# Design review: a minibinder for a type III secretion system chaperone

The target is a type III secretion system chaperone from Burkholderiales.

Target sequence: MVHTPYLALLEALAHHLPGIDPSSLVQAQSLTIDGRRIDFALEADPQNDTENRMVVRCEVVRLPAPASEAVCRLLLHANNLWAGTRGATLGLRGDRIVIASETARLASLDPDRVVAMLAGLREQAQAWAAELTGMFEHNERLEPHA

Starting binder: MSARERRKARLREELRENNEYLRQLAAAKREVKRLYAEASKSDSEEDRLLRQLLRFMRGEIKKHQAAARRRRRELEAALRE

Predicted starting complex, target first:
Amino acid sequence: MVHTPYLALLEALAHHLPGIDPSSLVQAQSLTIDGRRIDFALEADPQNDTENRMVVRCEVVRLPAPASEAVCRLLLHANNLWAGTRGATLGLRGDRIVIASETARLASLDPDRVVAMLAGLREQAQAWAAELTGMFEHNERLEPHA
Amino acid sequence: MSARERRKARLREELRENNEYLRQLAAAKREVKRLYAEASKSDSEEDRLLRQLLRFMRGEIKKHQAAARRRRRELEAALRE
């Protein structure tokens, strides 16, 4: 199935964002705003195009060391408390990069809704980055060789 | 169904979803309070970190509540048009 609606949405999104080249966004399916990388993906439903979803992943913070068990447990607690509250889902890319992600049905999106989604996700990522940086500095002091 | 009727049906659905969201936020806030009280029984490293997370989460929930209340007002106003 052709994913032309998805790529058209990314192209249109670029026109709503300052300094973003549409062709570059469509080709890379990523952009950086204020030093924070954002990746886009299509999660296609193989049998029903109306169930296709856009996935947006925003980098939160790069940890100074691989995530400890304590850090992973805190991320799991956060995800559990966010359940049903529309908060971003937290995860790891590799062992050091904390990611905040959100999904939405492609059919429900237009460029303005994507801009709002990005703004909310970036705001959450900034808040989490500040909090997690403080926690990691504290954790390093208490468990320097864990 | 006319364009106007489709718009109002969409707005009513958004309002219902927003009201459910406010209920979910209230429930999450109560759970944060409960867990904080339990984590306050100890000075263990794990409980200290959990308390820090819970304080952060409470702040985030409050921000989301304020935004959802503003959205409720906007949706209610749009339905009166």

All structures and outcomes here are computed predictions, not measurements.

## 1. Mutant L49Q, F56Y

Together, L49Q and F56Y are a large predicted setback from the starting design, our first reference. In the binder's second helix, Leu49 rests on target Leu74, and Phe56 lies against target Ala127, Trp128 and Glu131. The mutant cannot be placed reliably on the target. Both edits add polar groups to largely nonpolar contacts, which may be costly, but their effects cannot be separated.

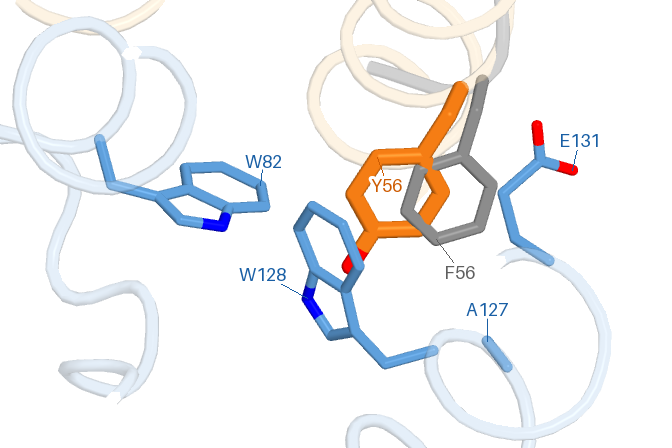
F56Y overlaid on the reference pose, with the old side chain gray, the new one orange, and target Trp82, Ala127, Trp128 and Glu131 blue. Dashes in these pictures mark polar contacts in a single prediction; some don't hold up in repeat predictions, and the text doesn't count them.

## 2. Mutant Q24Y

The binder with Q24Y is predicted to underperform the reference. Gln24, in the first helix, sits against Gly84 in a target loop. The mutant's placement is uncertain, so the contacts of Tyr24 are unknown. A bulky ring may not fit so close to the loop's backbone.

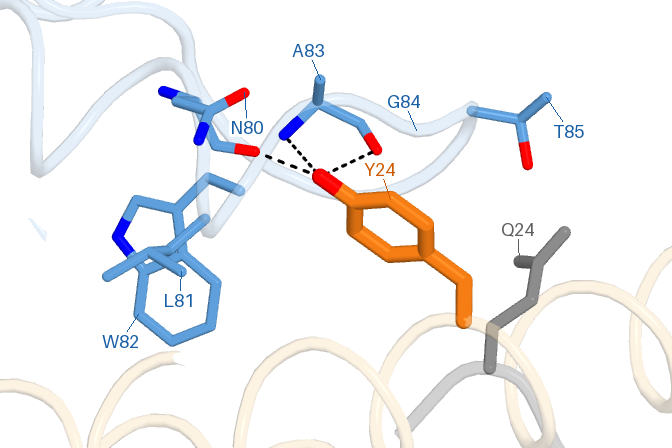
Q24Y beside target residues Asn80 through Thr85.

## 3. Mutant Y21R

Our calculations indicate that Y21R favors complex formation, and this mutant becomes the reference. Tyr21, in the first helix, touches target loop residues Thr85 and Arg86 and hydrogen-bonds to the Thr85 backbone. Arg21 keeps only the Arg86 contact and brings like charges together. These contacts do not explain the gain.

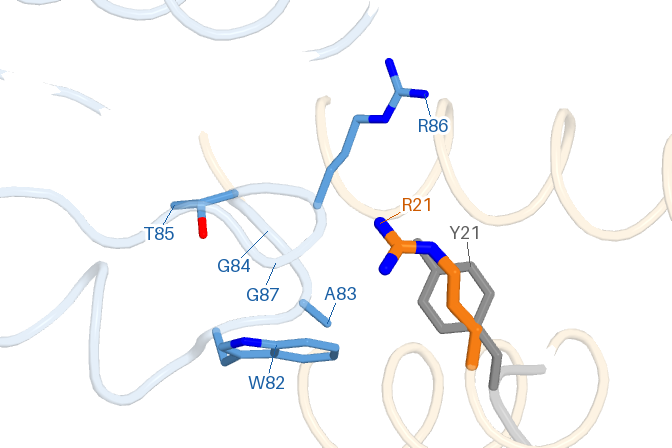
Y21R beside target residues Trp82 through Gly87.

## 4. Mutant L50V, H64K

Against the target, L50V with H64K is a large computed regression from the reference. Both edits lie in the second helix. Leu50 contacts target His77, whereas the shorter Val50 meets Leu74. Lys64 reaches target Trp82, where His64 has no consistent partner, and binder Glu46 gains a salt bridge to target Arg73.

The added contacts evidently do not compensate. Valine's weaker preference for helices or a charge beside a nonpolar surface could be responsible, but neither edit is tested alone.

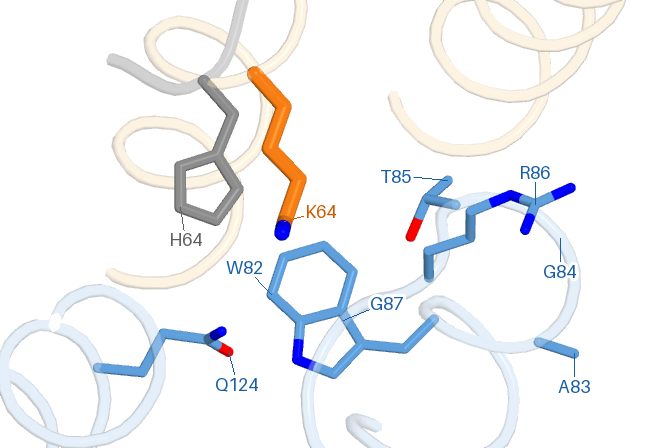
H64K with target residues Trp82 through Gly87 and Gln124.

## 5. Mutant L53F

For predicted binding, L53F is roughly neutral, and the reference keeps Leu53. This second-helix leucine contacts target Leu74 and Trp128. Phenylalanine retains those partners and extends to His77 and Ala78, but binder Gln52 loses its hydrogen bond to target Glu131. The wider packing and the lost bond may offset each other.

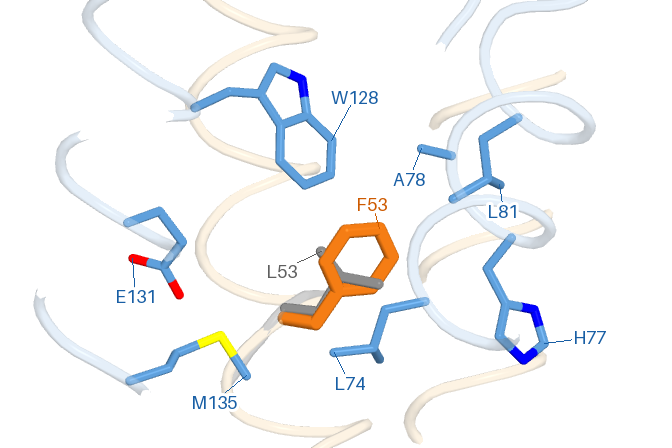
L53F among target Leu74, His77, Ala78, Leu81, Trp128, Glu131 and Met135.

## 6. Mutant E31L, L54N

The pairing of E31L and L54N amounts to a large predicted setback. Glu31 in the first helix leans on target Leu81, which Leu54 in the second helix only grazes. No dependable arrangement emerges for the mutant complex. Asparagine is polar and poorly suited to helices, so it might weaken the binder's own fold, though E31L could also contribute.

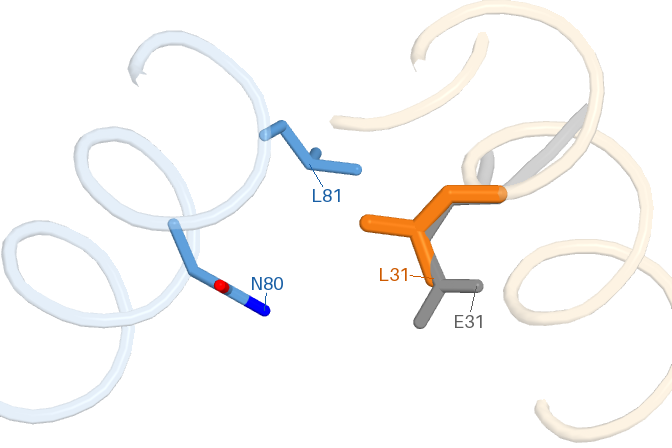
E31L beside target Asn80 and Leu81.

## 7. Mutant E14K

The binder with E14K is expected to fall far short of the reference. Neither Glu14 nor Lys14, in the first helix, holds a persistent target contact, yet binder Arg21 loses its contact with target Arg86. Reversing the charge may make this part of the binder less compatible with the target's arginines, although no direct contact demonstrates that.

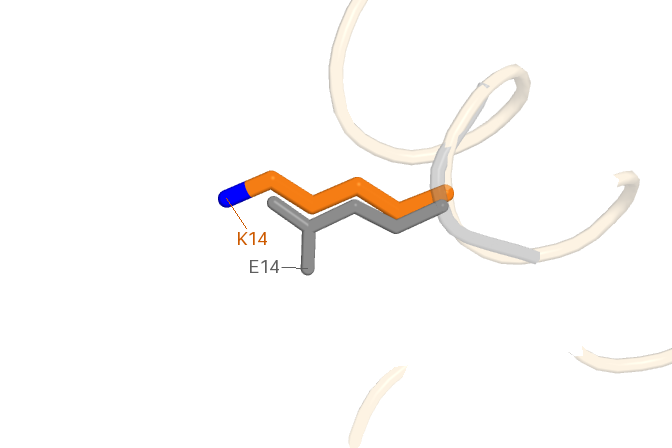
E14K with the reference binder overlaid on the mutant pose and no target residue near enough to draw.

## 8. Mutant L49F

Our calculations indicate that L49F strongly disfavors complex formation. In the current reference, Leu49 of the second helix nestles against the target's helical residues Asn139 and Leu142. With phenylalanine, the complex has no trustworthy geometry. Since both side chains are nonpolar, size or shape probably matters here.

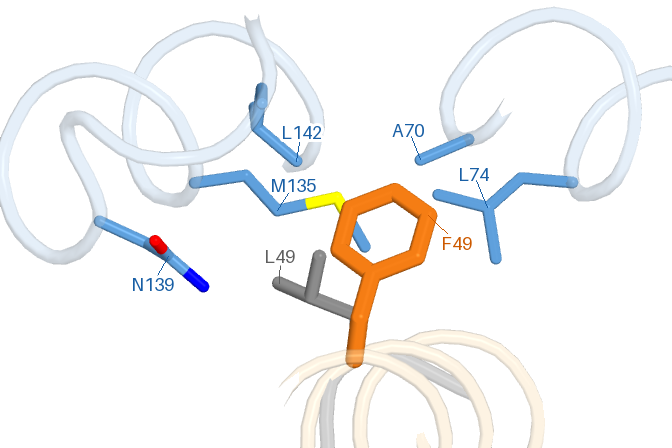
L49F overlaid on the reference pose, with target Ala70, Leu74, Met135, Asn139 and Leu142.

## 9. Mutant E14H

E14H registers as a predicted regression from the reference. Like the glutamate it replaces, His14 has no stable target partner. Binder Leu50 gains contact with target Leu74, while binder Arg21 no longer rests against target Arg86. Removing the negative charge costs less than reversing it, which suggests a longer-range electrostatic preference for an acid at position 14.

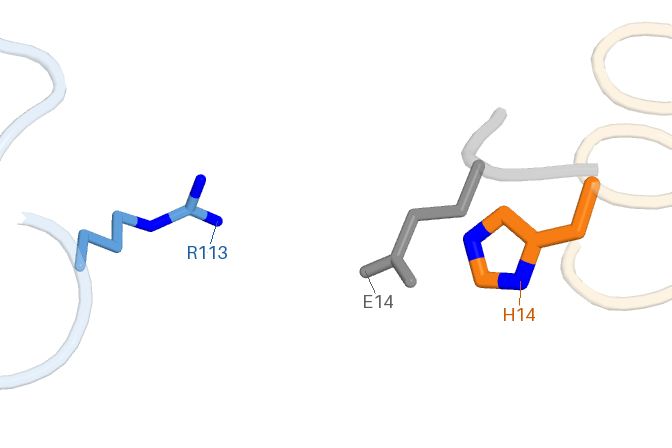
E14H with target Arg113.

## 10. Mutant E45D

For modelled binding, E45D is about neutral and is not carried forward. Glu45, in the second helix, hydrogen-bonds to target Asn139 and touches Arg141. The shorter aspartate keeps the charge but sustains neither contact, so those interactions appear to contribute little.

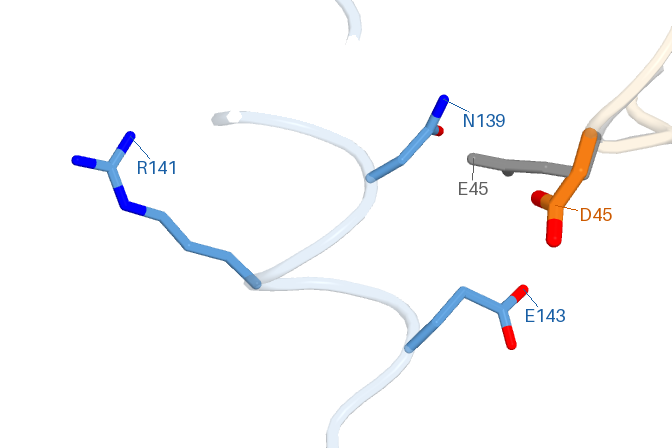
E45D with target Asn139, Arg141 and Glu143.

## 11. Mutant E46F

E46F is a predicted improvement and joins the reference. Glu46, in the second helix, makes no lasting target contact, whereas Phe46 settles onto Ala70, Arg73 and Leu74 along a target helix. Binder Leu50 also picks up target Leu74. The ring probably extends the hydrophobic interface, covering nonpolar side chains and the aliphatic stem of the arginine.

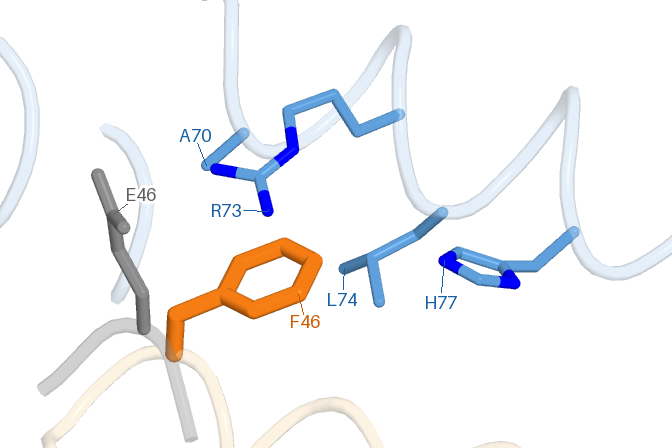
E46F with target Ala70, Arg73, Leu74 and His77.

## 12. Mutant E14D, E31R, R34A

The binder with E14D, E31R and R34A is predicted to outbind the reference and replaces it. All three edits are in the first helix. Glu14 only brushes target Arg113, while Asp14 forms a salt bridge with it. Arg31 keeps the contact Glu31 makes with target Leu81, and neither Arg34 nor Ala34 steadily engages the target. Elsewhere, binder Leu35 gains target His77, and binder His64 gains target Gln124.

The salt bridge fits the apparent preference for an acid at position 14, but the credit belongs to the set.

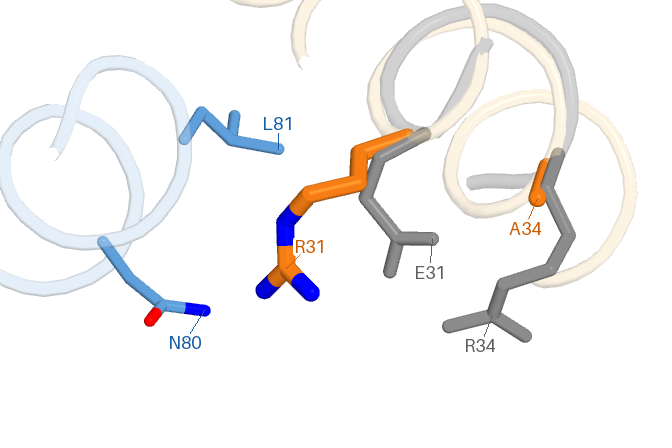
E31R and R34A with target Asn80 and Leu81.

## 13. Mutant Q24G, I61A

Our calculations indicate that Q24G with I61A favors complex formation, and both edits enter the reference. Gln24 lies against target Gly84 and Thr85, which Gly24 scarcely reaches. In the second helix, Ala61 preserves the contact Ile61 makes with target Trp82. Binder Glu20 gains a salt bridge to target Arg86, while binder Leu25 and Leu49 gain target Trp82 and Leu142, respectively.

Smaller side chains may let the helices sit more snugly around Trp82 and the adjoining loop. That agrees with Q24Y, although neither new edit is isolated.

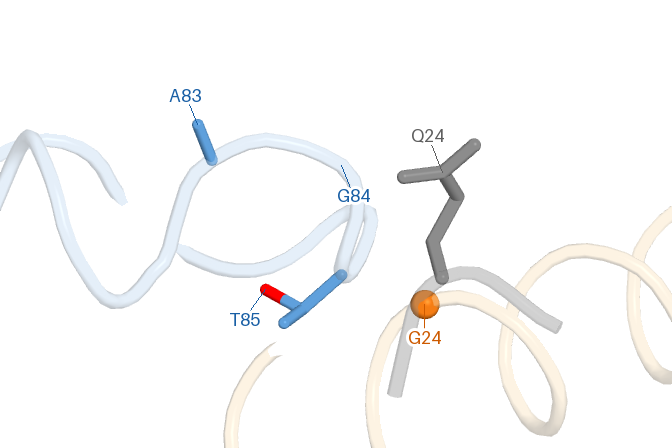
Q24G beside target Ala83, Gly84 and Thr85.

## 14. Mutant R21D, F46A, F56L

The combination of R21D, F46A and F56L is a large computed regression. In the reference, Arg21 now hydrogen-bonds to the backbone of target Thr85. Binder Phe46 covers target Ala70, Arg73, Leu74 and His77, and binder Phe56 covers target Ala127, Trp128 and Glu131. The mutant's position is too uncertain to assign contacts. Losing both rings plausibly removes important packing, but the charge reversal may matter too.

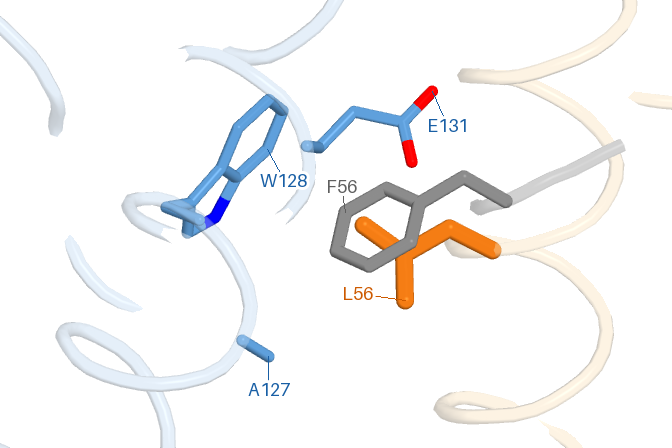
F56L with target Ala127, Trp128 and Glu131.

## 15. Mutant F56A

For predicted binding, F56A is strongly detrimental. Ala56 still touches target Glu131 but gives up Ala127 and Trp128. Binder Ala28 and Leu49 also lose target Trp82 and Leu142, respectively, and a new hydrogen bond from binder Arg21 to the backbone of target Arg86 does not make up the difference. This single edit points to the Phe56 ring as an anchor that helps seat the rest of the binder.

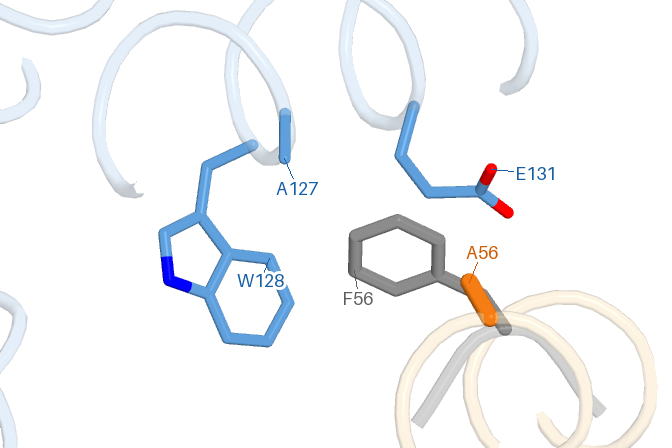
F56A with target Ala127, Trp128 and Glu131.

## 16. Mutant R10Q, L35S, M57Y

Taken together, R10Q, L35S and M57Y are a predicted setback. In the first helix, Arg10 hydrogen-bonds to the backbone of target Ser108 and lies against Arg113 despite their like charges, whereas Gln10 merely skims Arg113. Leu35 contacts target His77 and Leu81, while Ser35 hardly reaches Leu81. In the second helix, Met57 fits among target Ala78, Leu81, Trp82 and Trp128. Tyr57 loses Leu81 but adds a hydrogen bond to Trp128.

Elsewhere, binder Arg31 gains a hydrogen bond to the backbone of target Asn80, and binder Leu53 gains target Ala78. Binder Leu49 moves from target Leu142 to Leu74, and binder Val32 loses target Leu81. Thinner packing around Leu81 is a plausible cause of the setback, which cannot be assigned to any one edit.

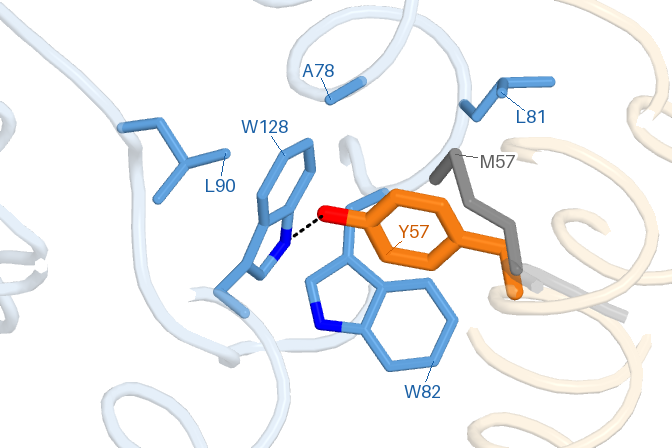
M57Y among target Ala78, Leu81, Trp82, Leu90 and Trp128.

## The final design

The best design is mutant 13, which carries E14D, Y21R, Q24G, E31R, R34A, E46F and I61A. It is predicted to bind far better than the starting design, and its interface is modelled with confidence.

Final binder: MSARERRKARLREDLRENNERLRGLAAAKRRVKALYAEASKSDSEFDRLLRQLLRFMRGEAKKHQAAARRRRRELEAALRE

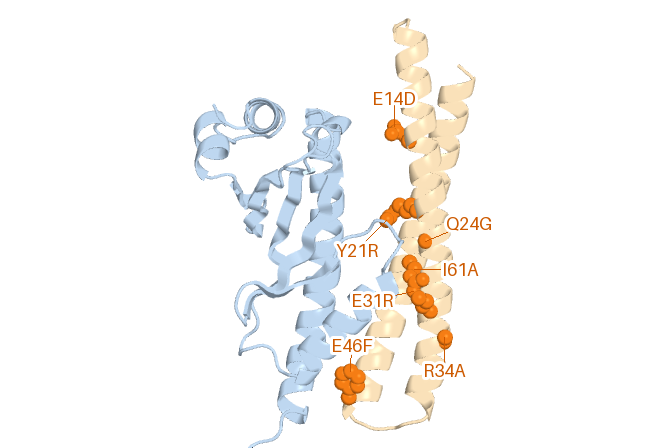
The final complex, with the target pale blue, the binder pale orange and side chains that differ from the start shown as orange spheres.

## What this target wants

The predictions favor a hydrophobic face on the binder's second helix. The clearest evidence supports Phe56 against target Ala127 and Trp128, and Phe46 against target Ala70, Arg73 and Leu74. Binder Leu49, Leu50, Leu53 and Met57 complete that face, with phenylalanine tolerated at position 53. From the first helix, Leu25, Val32 and Leu35 add nonpolar cover around target Leu81 and Trp82.

Around this core, the predictions favor arginine at binder position 21 and an acid at 14, near target Arg113. Small residues at 24 and 61 are favored as a pair, and Arg31 and Ala34 are supported only alongside Asp14. Binder Glu20 and Lys63 form modelled salt bridges to target Arg86 and Glu123, respectively, though no edit tests them.

The predictions argue against alanine at binder position 56, phenylalanine at 49, tyrosine at 24, and lysine or histidine at 14. Polar replacements for the leucines at 35, 49 and 54 also warrant caution, although that evidence comes only from combined edits.